Interviewer: This site mixes two problems. Part of it is greasy, with valine, tryptophan and isoleucine side chains that want to be covered. Around them stand several arginines, whose positive charges need partners. A binder has to offer oily surface and negative charge, each in the right place. The target is an aminotransferase-like plant mobile domain-containing protein from Linum tenue, and the binder is a 94-residue miniprotein.
Target sequence: MRLPPATIDPGPIDATLLWGHGQHRIDSVWTNEAGDRSYHVRGTTILVPYHELYRPYLEAAGLLSVVPLVPMNPDASLITALVERWRPETSTFHLPCGEITITLEDVVTLSGLAIDGDAVVVDIPDEEWSAICLRLLGRVPVDLVGGVAVVRIVWLRVEFSHLPEDASQEVIEQFARAYALSLIGGVLFPDRSGSTVHLQYLLLIEDWQRAGRFAWGAAVLSYLYREMGRSTLHITHTGTSLAGDLGGWVALLQFWAWERFPHLTPRDSETRAQATEDASPRGL
Starting binder sequence: GDYRLYPFRTRDYDVFEIEDDDDFVIVLAGPPNADRDGDRPVEARQFVFDDDDNDYDLVRRLRFPNYRALRDYVEDNADDILENARDYLRRRRR

Here is the predicted structure of the unmutated complex.
Amino acid sequence: MRLPPATIDPGPIDATLLWGHGQHRIDSVWTNEAGDRSYHVRGTTILVPYHELYRPYLEAAGLLSVVPLVPMNPDASLITALVERWRPETSTFHLPCGEITITLEDVVTLSGLAIDGDAVVVDIPDEEWSAICLRLLGRVPVDLVGGVAVVRIVWLRVEFSHLPEDASQEVIEQFARAYALSLIGGVLFPDRSGSTVHLQYLLLIEDWQRAGRFAWGAAVLSYLYREMGRSTLHITHTGTSLAGDLGGWVALLQFWAWERFPHLTPRDSETRAQATEDASPRGL
Amino acid sequence: GDYRLYPFRTRDYDVFEIEDDDDFVIVLAGPPNADRDGDRPVEARQFVFDDDDNDYDLVRRLRFPNYRALRDYVEDNADDILENARDYLRRRRR
């Protein structure tokens, strides 16, 4: 059953209407004329190398479709402009052309992630984090003891860059979990820092088949909405620029915006159309 | 300046991660990890994260008389290390 399409026609943005708002800051952000008024959007990075031996685990977990979408350089000015127009109370963007939103159907089309399934919920473990990491990753971060349940993305990069020759099934699964953890905590649900991954996500991929029953796409959209709402509230509360970090998978927002507002896409739109003919989800 | 420094150790490397709002730098020593109490020379590599590559680029190689010299250099000169990395990125992004 397909959700009904958005009721608002996303037609072209009238540049005169934006100009007439009296918000010169918004215009400069879209034209990228002021360098300090953009989000820092680096939080969608996976540095752990992909290996084909991880593929069956990523497929079972329902995460494989995201792998080709990861290497993306976000347009910080576009993302900033959109987030500034987000209204958390209605979960919509308020634009001159009307109110529009990202739908669950958009998430499926752009990412290939499931929108049906079990809720993605992280639990408090009754094991020590060091024991969990040793069991599921085969490695324990040295700085984990007594600290926050996070790991540095650089630690994951350094520890899991090279799958050993003749790795056992157990070692392959541990490396696949390191890759999947980087994907979940570094791309799908990145925090604002962009440099750490929350270890609680590791519990979601303890059992690959259970992971495959999660509605990852619904969770990604919900997380992105929460992050946009928090960023918008910060502006309203402090009156200061959104020049800080933004969490969530902002590449999804950018893919969606390019589909809805073609004049905001790069001048080389033929390259984008060529990319969408691949097996990858649309949004490139 | 306003930077954050995260020293940590992996199985094979001593790592110093240095970041501010705009840039991410690592200084990587090894393999193998340095003897933190020893007097053997330590070689390190400085990297900066380049958004265009979506990965860390090697900026320069460094050599210290021991681990303590490396640690002291990073702790005392983090601002200069970040500036050196920014200069590298400017030259690449023409």
């Amino acid at each position: 059953m397909r959700l009904p399409p958005a009721t608002i026609d996303p037609g072209p943005i009238d540049a005169t209407l934006l100009w007439g708002h009296g918000q010169h800051r918004i215009d400069s952000v879209w034209t990228n004329e002021a360098g300090d008024r953009s989000y820092h959007v680096r939080g969608t990075t996976i540095l752990v190398p992909y290996h084909e031996l991880y593929r069956p685990y990523l497929e079972a977990a329902g995460l494989l479709s995201v792998v080709p979408l990861v290497p993306m350089n976000p347009d910080a000015s576009l993302i900033t402009a959109l987030v500034e127009r987000w209204r958390p109370e209605t979960s919509t963007f308020h634009l001159p052309c009307g109110e529009i939103t990202i739908t669950l159907e958009d998430v499926v089309t752009l990412s290939g992630l499931a929108i049906d399934g079990d809720a993605v919920v992280v639990d408090i473990p009754d094991e020590e984090w060091s024991a969990i990491c040793l069991r599921l990753l085969g490695r324990v971060p040295v700085d984990l003891v007594g600290g926050v349940a996070v790991v540095r993305i650089v630690w994951l990069r350094v520890e899991f860059s090279h799958l050993p020759e003749d790795a056992s099934q157990e070692v392959i699964e541990q490396f696949a979990r390191a890759y999947a953890l980087s994907l979940i905590g570094g791309v799908l649900f990145p925090d604002r820092s962009g440099s750490t991954v929350h270890l609680q996500y590791l519990l979601l991929i303890e059992d690959w088949q259970r992971a495959g029953r999660f509605a990852w796409g619904a969770a990604v959209l919900s997380y992105l909405y929460r992050e946009m709402g928090r960023s918008t509230l910060h502006i309203t509360h402090t009156g200061t620029s959104l020049a800080g970090d933004l969490g969530g998978w902002v590449a999804l927002l950018q893919f969606w915006a390019w589909e809805r507002f073609p004049h905001l896409t790069p001048r080389d739109s033929e390259t984008r159309a060529q990319a969408t003919e691949d097996a990858s989800p649309r949004g490139l | 300046g306003d930077y954050r420094l995260y020293p940590f150790r992996t199985r094979d490397y001593d790592v110093f991660e240095i970041e501010d709002d705009d840039d991410f730098v690592i200084v990587l020593a090894g393999p193998p990890n340095a003897d933190r109490d020893g007097d053997r020379p330590v070689e390190a590599r400085q990297f900066v994260f380049d958004d265009d590559d979506n990965d860390y680029d090697l900026v320069r190689r460094l050599r210290f008389p021991n681990y303590r010299a490396l640690r002291d250099y990073v702790e005392d000169n983090a601002d200069d290390i970040l500036e050196n990395a920014r200069d590298y990125l400017r030259r690449r992004r023409r």
What does the starting design already do there?

Designer: First, a caution: all the structures and all the binding outcomes here are computed, and nothing has been measured in a laboratory. In the starting model, the binder's Tyr6 and Phe8 on strand 1 lie against the target's Arg152, and Phe8 also covers Val154 and Trp155. The binder's Thr10 sits by Val158 and Glu159, and its Leu28 covers Val158. For charge, Glu17 and Glu19 pair with the target's Arg152, and Asp55 pairs with Arg157. Tyr56 rests on Leu47 and Val154.

Interviewer: Start with T10R, in the loop after strand 1. A small, neutral side chain becomes a long, positive one. What happens?

Designer: T10R is predicted to be severely damaging, so the parent sequence stays as it is. Thr10 touches the target's Val158 and Glu159; with Arg10 the model finds no reliable placement for the binder. Arginine's charge should suit Glu159, so the contacts alone don't explain the loss.

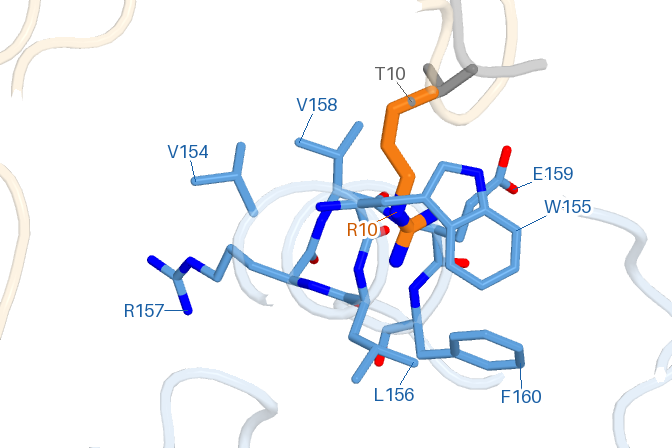
Close-up of T10R near the target's Val158 and Glu159, with the old side chain in gray, the new one in orange and the target's residues in blue. These views use one predicted model apiece and draw its polar contacts as dashes; only those that persist from model to model count as bonds in the text.

Interviewer: Next, Y6D + V15M, on neighboring strands 1 and 2. One edit trades an aromatic ring for a short acid, the other a small oily side chain for a longer one.

Designer: Predicted affinity falls steeply for this pair, and the parent sequence is kept. Tyr6 lies against the target's Arg152, while Val15 only grazes Val154. Neither contact survives in a trustworthy model. Aspartate has the right charge for Arg152, but it is probably too short to replace the tyrosine's broad surface. The pair doesn't show how much V15M contributes.

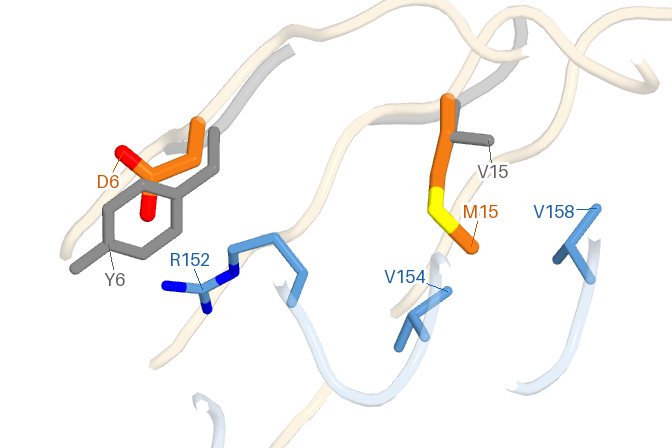
Close-up of Y6D + V15M near the target's Arg152, Val154 and Val158.

Interviewer: What about F8Q + T10F? Strand 1 loses a ring, and the loop beyond it gains one.

Designer: This variant is expected to reduce affinity greatly, and the parent sequence doesn't change. Phe8 covers the target's Arg152, Val154 and Trp155, and Thr10 touches Val158 and Glu159. With both edits, the binder has no dependable position on the target. A likely factor is that glutamine brings neither a ring nor an oily surface to Val154 and Trp155, though T10F could be equally to blame.

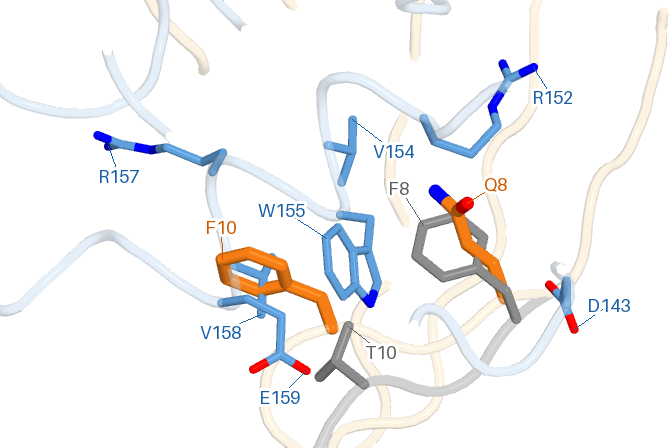
Close-up of F8Q + T10F near the target's Arg152, Val154, Trp155, Val158 and Glu159.

Interviewer: Now F49Y + D51P. The first edit adds a hydroxyl to a ring on strand 4; the second puts a rigid, neutral proline in the following loop.

Designer: Together they are predicted to boost binding, and both become part of the parent sequence. Phe49 rests on the target's Arg42, whereas Tyr49 lightly meets Thr44. Asp51 makes only slight contact with Arg42 and Asn73; Pro51 sits firmly against Asn73. That new contact may help, but Tyr56 gives up its contacts with Leu47 and Val154, and the gain can't be assigned to either edit.

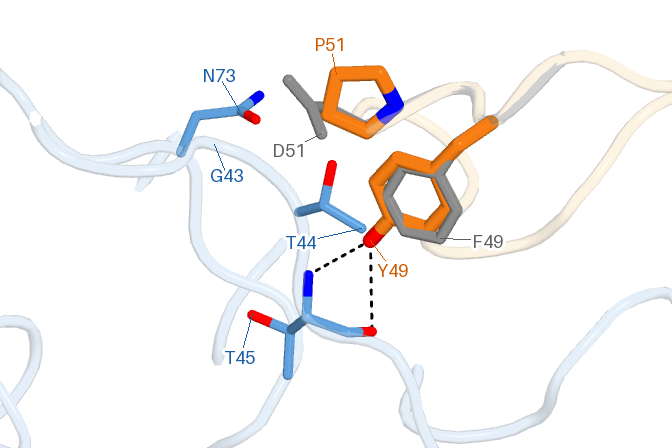
Close-up of F49Y + D51P near the target's Thr44 and Asn73.

Interviewer: Back to strand 1 and its loop with F8W + T10V: a larger ring at one position, and a side chain of similar size without the hydroxyl at the other.

Designer: The pair is predicted to be strongly damaging, and the parent sequence holds. Phe8 covers the target's Val154 and Trp155, and Thr10 lies by Val158 and Glu159. The edited binder can't be placed with any certainty. Both new residues are hydrophobic, so the contacts give no clear reason for so large a drop.

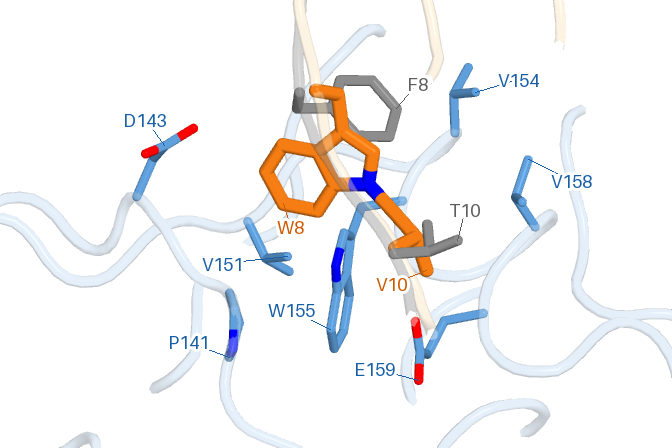
Close-up of F8W + T10V near the target's Val154, Trp155, Val158 and Glu159.

Interviewer: Then R9M + L28M, which puts a methionine on strand 1 and another on strand 3.

Designer: Predicted affinity falls a long way, and neither edit is kept. Arg9 has only passing contact with the target's Val142 and Trp155, while Leu28 covers Val158. The model loses its grip on how the variant docks. Methionine is oily like leucine, and Arg9 does little at the surface, so the contacts don't account for the scale of the loss.

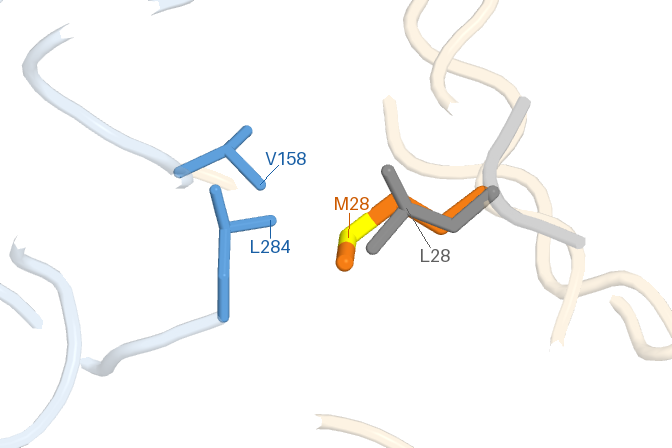
Close-up of L28M near the target's Val158 and Leu284.

Interviewer: On strand 5, consider N54S + Y56E: a shorter polar side chain, and an acid in place of a ring.

Designer: This variant is expected to diminish binding severely, so the parent sequence remains. Asn54 sits against the target's Pro71, and Tyr56 lightly touches Ile46 and Val154. No credible docked arrangement comes back after the edits. A charged glutamate is a poor match for Ile46 and Val154, which may be part of the reason, but N54S isn't tested separately.

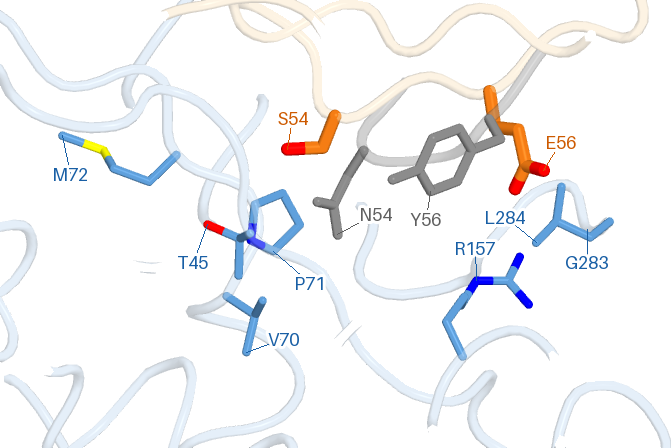
Close-up of N54S + Y56E near the target's Pro71, Arg157 and Leu284.

Interviewer: Y6E + Y49W tries a longer acid at position 6 and a larger ring on strand 4.

Designer: Predicted affinity falls, though less drastically than in the variants that can't be placed at all. The parent sequence is unchanged. Tyr6 covers the target's Arg152, but Glu6 finds no lasting partner. Trp49 does gain contact with Thr44 and Ile46. The binder also shifts, losing the Glu19 salt bridge to Arg152 and the Asp52 hydrogen bond to Asn73. Perhaps the acid can't stand in for tyrosine's surface on Arg152, but Y49W remains a possible cause.

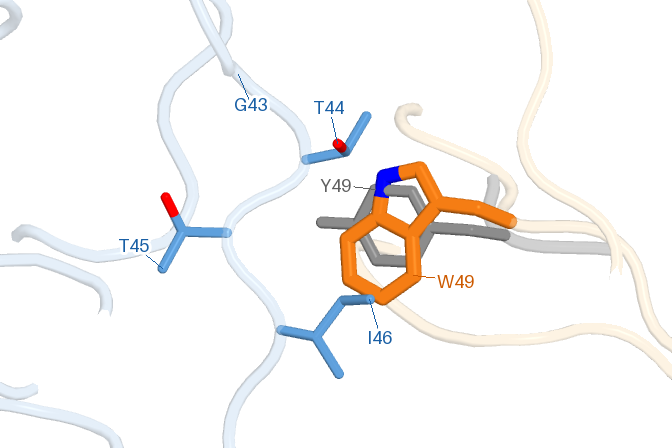
Close-up of Y49W near the target's Thr44, Thr45 and Ile46.

Interviewer: Y56F is a single edit on strand 5 that removes just one hydroxyl. Does that matter?

Designer: It is predicted to be advantageous, and Phe56 joins the parent sequence. Tyr56 only skims the target's Ile46 and Val154, while Phe56 settles against Ile46. The binder's Phe24 also gains contact with Ile46. The likely reason is polarity: without the hydroxyl, the ring is a better match for an oily neighbor.

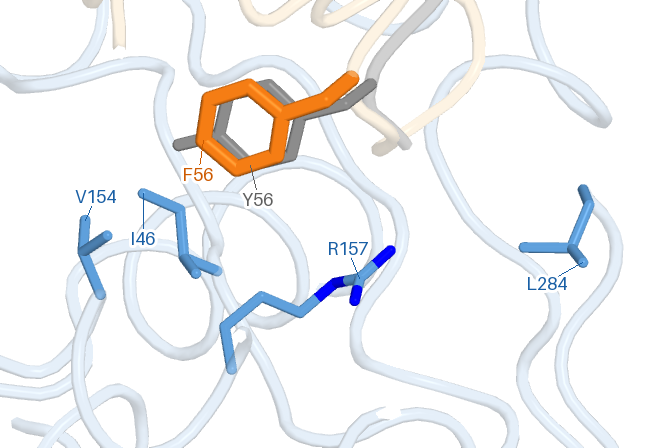
Close-up of Y56F near the target's Ile46, Val154, Arg157 and Leu284.

Interviewer: Another pair at the end of strand 1: F8L + T10Y. The ring leaves position 8 and one appears at position 10.

Designer: The pair is predicted to be highly damaging, and the parent sequence stays. Phe8 lies on the target's Arg152, Val154 and Trp155, and Thr10 on Val158 and Glu159. Afterward, the model offers no placement worth trusting. Leucine is still oily, so it isn't an obvious culprit, but this pair alone can't separate the two effects.

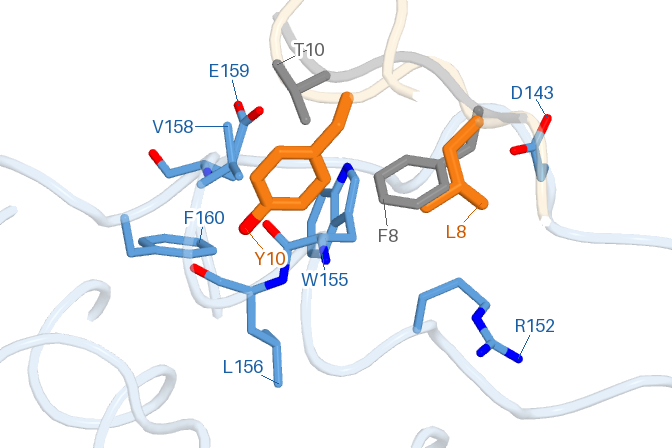
Close-up of F8L + T10Y near the target's Arg152, Trp155, Val158 and Glu159.

Interviewer: G38P stiffens a loop. What does it do?

Designer: Essentially nothing: G38P is predicted to be tolerated, with no real change in affinity, and it isn't carried forward. Neither Gly38 nor Pro38 holds a steady contact with the target, which fits the flat result.

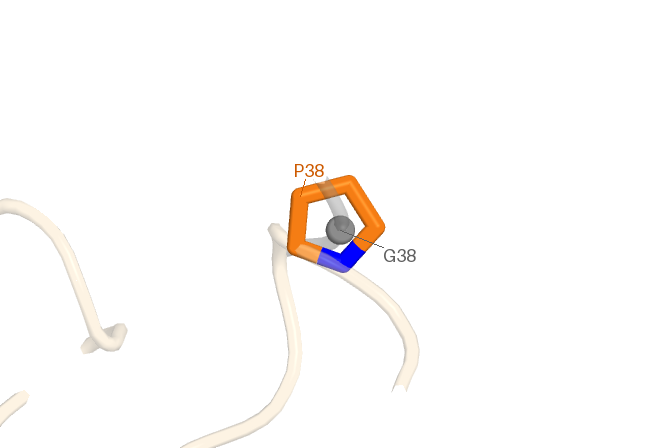
Close-up of G38P, with no target residue near enough to be drawn.

Interviewer: F8H, on its own this time, keeps a ring on strand 1 but makes it more polar.

Designer: Predicted affinity barely moves, and the parent sequence keeps Phe8. His8 covers the same target residues as before: Arg152, Val154 and Trp155. The salt bridge from the binder's Glu19 to Arg152 disappears from the model. Keeping an aromatic ring there may be why the edit is tolerated.

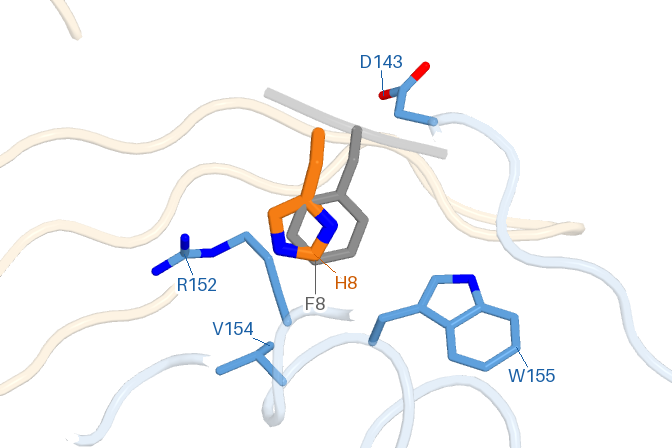
Close-up of F8H near the target's Arg152, Val154 and Trp155.

Interviewer: L28Y puts a bulky, partly polar ring on strand 3.

Designer: It is expected to reduce affinity, and the parent sequence keeps Leu28. Leu28 covers the target's Val158; Tyr28 has no stable contact. Asn54 gains hydrogen bonds, from its side chain to the backbone of Leu47 and from its backbone to Arg157. However, it leaves Pro71, and Phe56 leaves Ile46. The lost oily contacts plausibly outweigh the new polar ones.

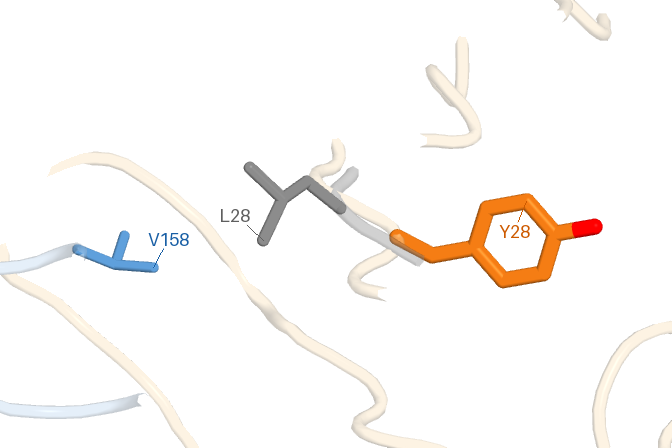
Close-up of L28Y near the target's Val158.

Interviewer: With A29L + Y49F, strand 3 gains a larger oily side chain, and strand 4 loses a hydroxyl.

Designer: The pair is predicted to enhance affinity, and both edits enter the parent sequence. Ala29 has no steady contact, while Leu29 reaches the target's Val158 and Leu284. Tyr49 touches Thr44, Thr45 and Ile46, with a side-chain hydrogen bond to the backbone of Thr45. Phe49 keeps Thr44 and Ile46 but gives up that bond. The binder shifts: Asp23 now pairs with Arg42 and bonds to His40, while Leu28 leaves Val158 and Phe24 leaves Ile46. Added oily contact from Leu29 is a plausible reason, but the two edits aren't separated.

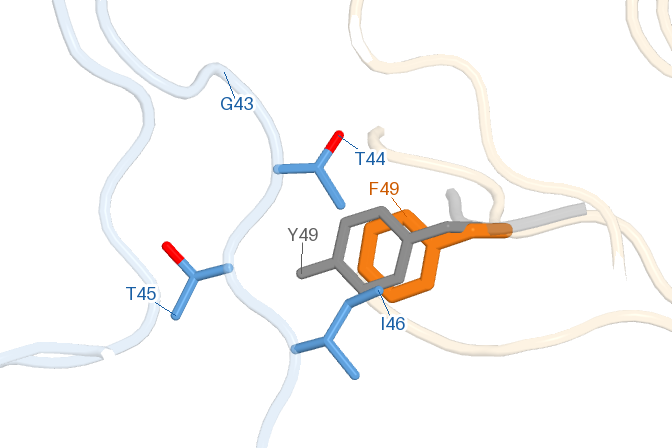
Close-up of Y49F near the target's Thr44, Thr45 and Ile46.

Interviewer: F8L + F47L replaces two rings, on strands 1 and 4, with leucines.

Designer: Predicted affinity is about level, so the parent sequence keeps both phenylalanines. Leu8 still covers the target's Val154 and Trp155 and adds Arg152. Leu47 keeps Leu284 and adds Gly283. Pro51 gains Thr44, but Leu29 loses Val158, Asn54 loses Pro71 and Phe56 loses Ile46. Gains and losses may roughly cancel. Since F8L is tolerated in this setting, T10Y looks the likelier problem in the earlier pair, though the parent sequence was different then.

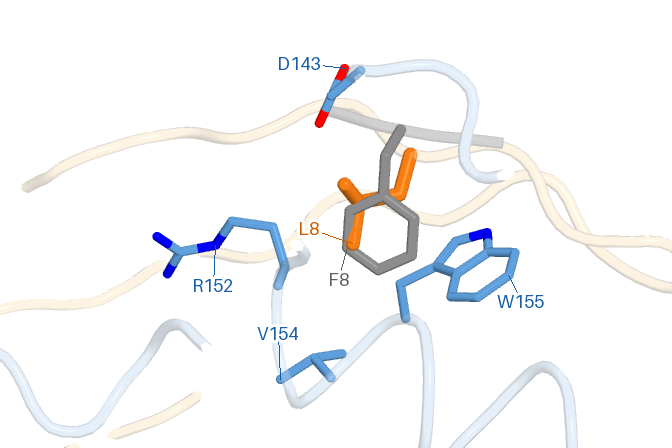
Close-up of F8L near the target's Arg152, Val154 and Trp155.

Interviewer: And F56H, which makes the strand 5 ring more polar?

Designer: It is predicted to be severely damaging, and Phe56 stays. Phe56 lies against the target's Ile46, Arg157 and Leu284. His56 has a hydrogen bond to Arg157 instead. The binder shifts, and Asp55 loses its salt bridge to Arg157. Phe49 moves from Thr44 to Arg157. A more polar ring probably suits the oily Ile46 and Leu284 less well.

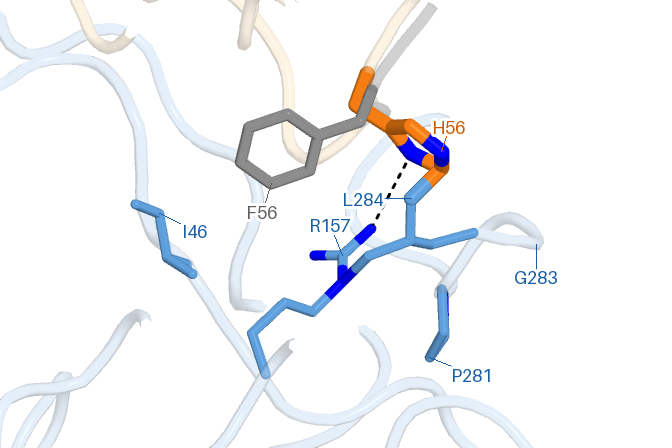
Close-up of F56H near the target's Ile46, Arg157 and Leu284.

Interviewer: Which sequence stands as the overall best?

Designer: It is the parent sequence that came out of A29L + Y49F. It differs from the start by A29L, D51P and Y56F, because position 49 went to tyrosine and back to phenylalanine. Its predicted affinity is far above the starting design's.
Final binder sequence: GDYRLYPFRTRDYDVFEIEDDDDFVIVLLGPPNADRDGDRPVEARQFVFDPDDNDFDLVRRLRFPNYRALRDYVEDNADDILENARDYLRRRRR

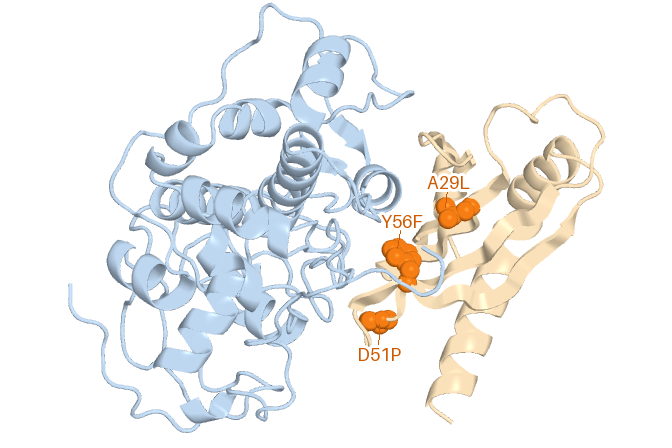
The whole final complex, with the target in pale blue, the binder in pale orange and the side chains that differ from the start as orange spheres.

Interviewer: So what does this target want from a binder?

Designer: The predictions favor oily side chains over the greasy patches and acids beside the arginines. Position 56 gives the clearest lesson: phenylalanine beats tyrosine, and histidine is costly. Glutamate also fails there, though alongside N54S. An oily ring facing Ile46 and Leu284 is the choice to keep.

On strand 3, leucine at 28 is favored over tyrosine, and leucine at 29 looks useful for covering Val158 and Leu284, though it arrived with Y49F. At position 6, keep tyrosine against Arg152; both acids tried there fared badly, each in a pair. Position 8 needs cover for Val154 and Trp155. Phenylalanine and histidine serve about equally, and leucine is tolerated alongside F47L.

Threonine at position 10 is best left alone. Arginine is damaging by itself, and every other replacement fell in a pair with an edit at position 8. Position 49 touches Thr44 and Ile46 through a ring, but its best ring is unsettled, since every edit there came with another. Proline at 51 is also unproven by itself.

For charge, the final model pairs Glu17 and Glu19 with Arg152, Glu19 and Asp23 with Arg42, and Asp55 with Arg157. Those acids were never edited, so keeping them is a sensible inference, not a tested result. The binder's Arg11 sits near the target's Arg139, a clash of like charges that remains unexplored. Above all, avoid polar groups facing Ile46 and Leu284, and don't expect an acid to replace the ring over Arg152.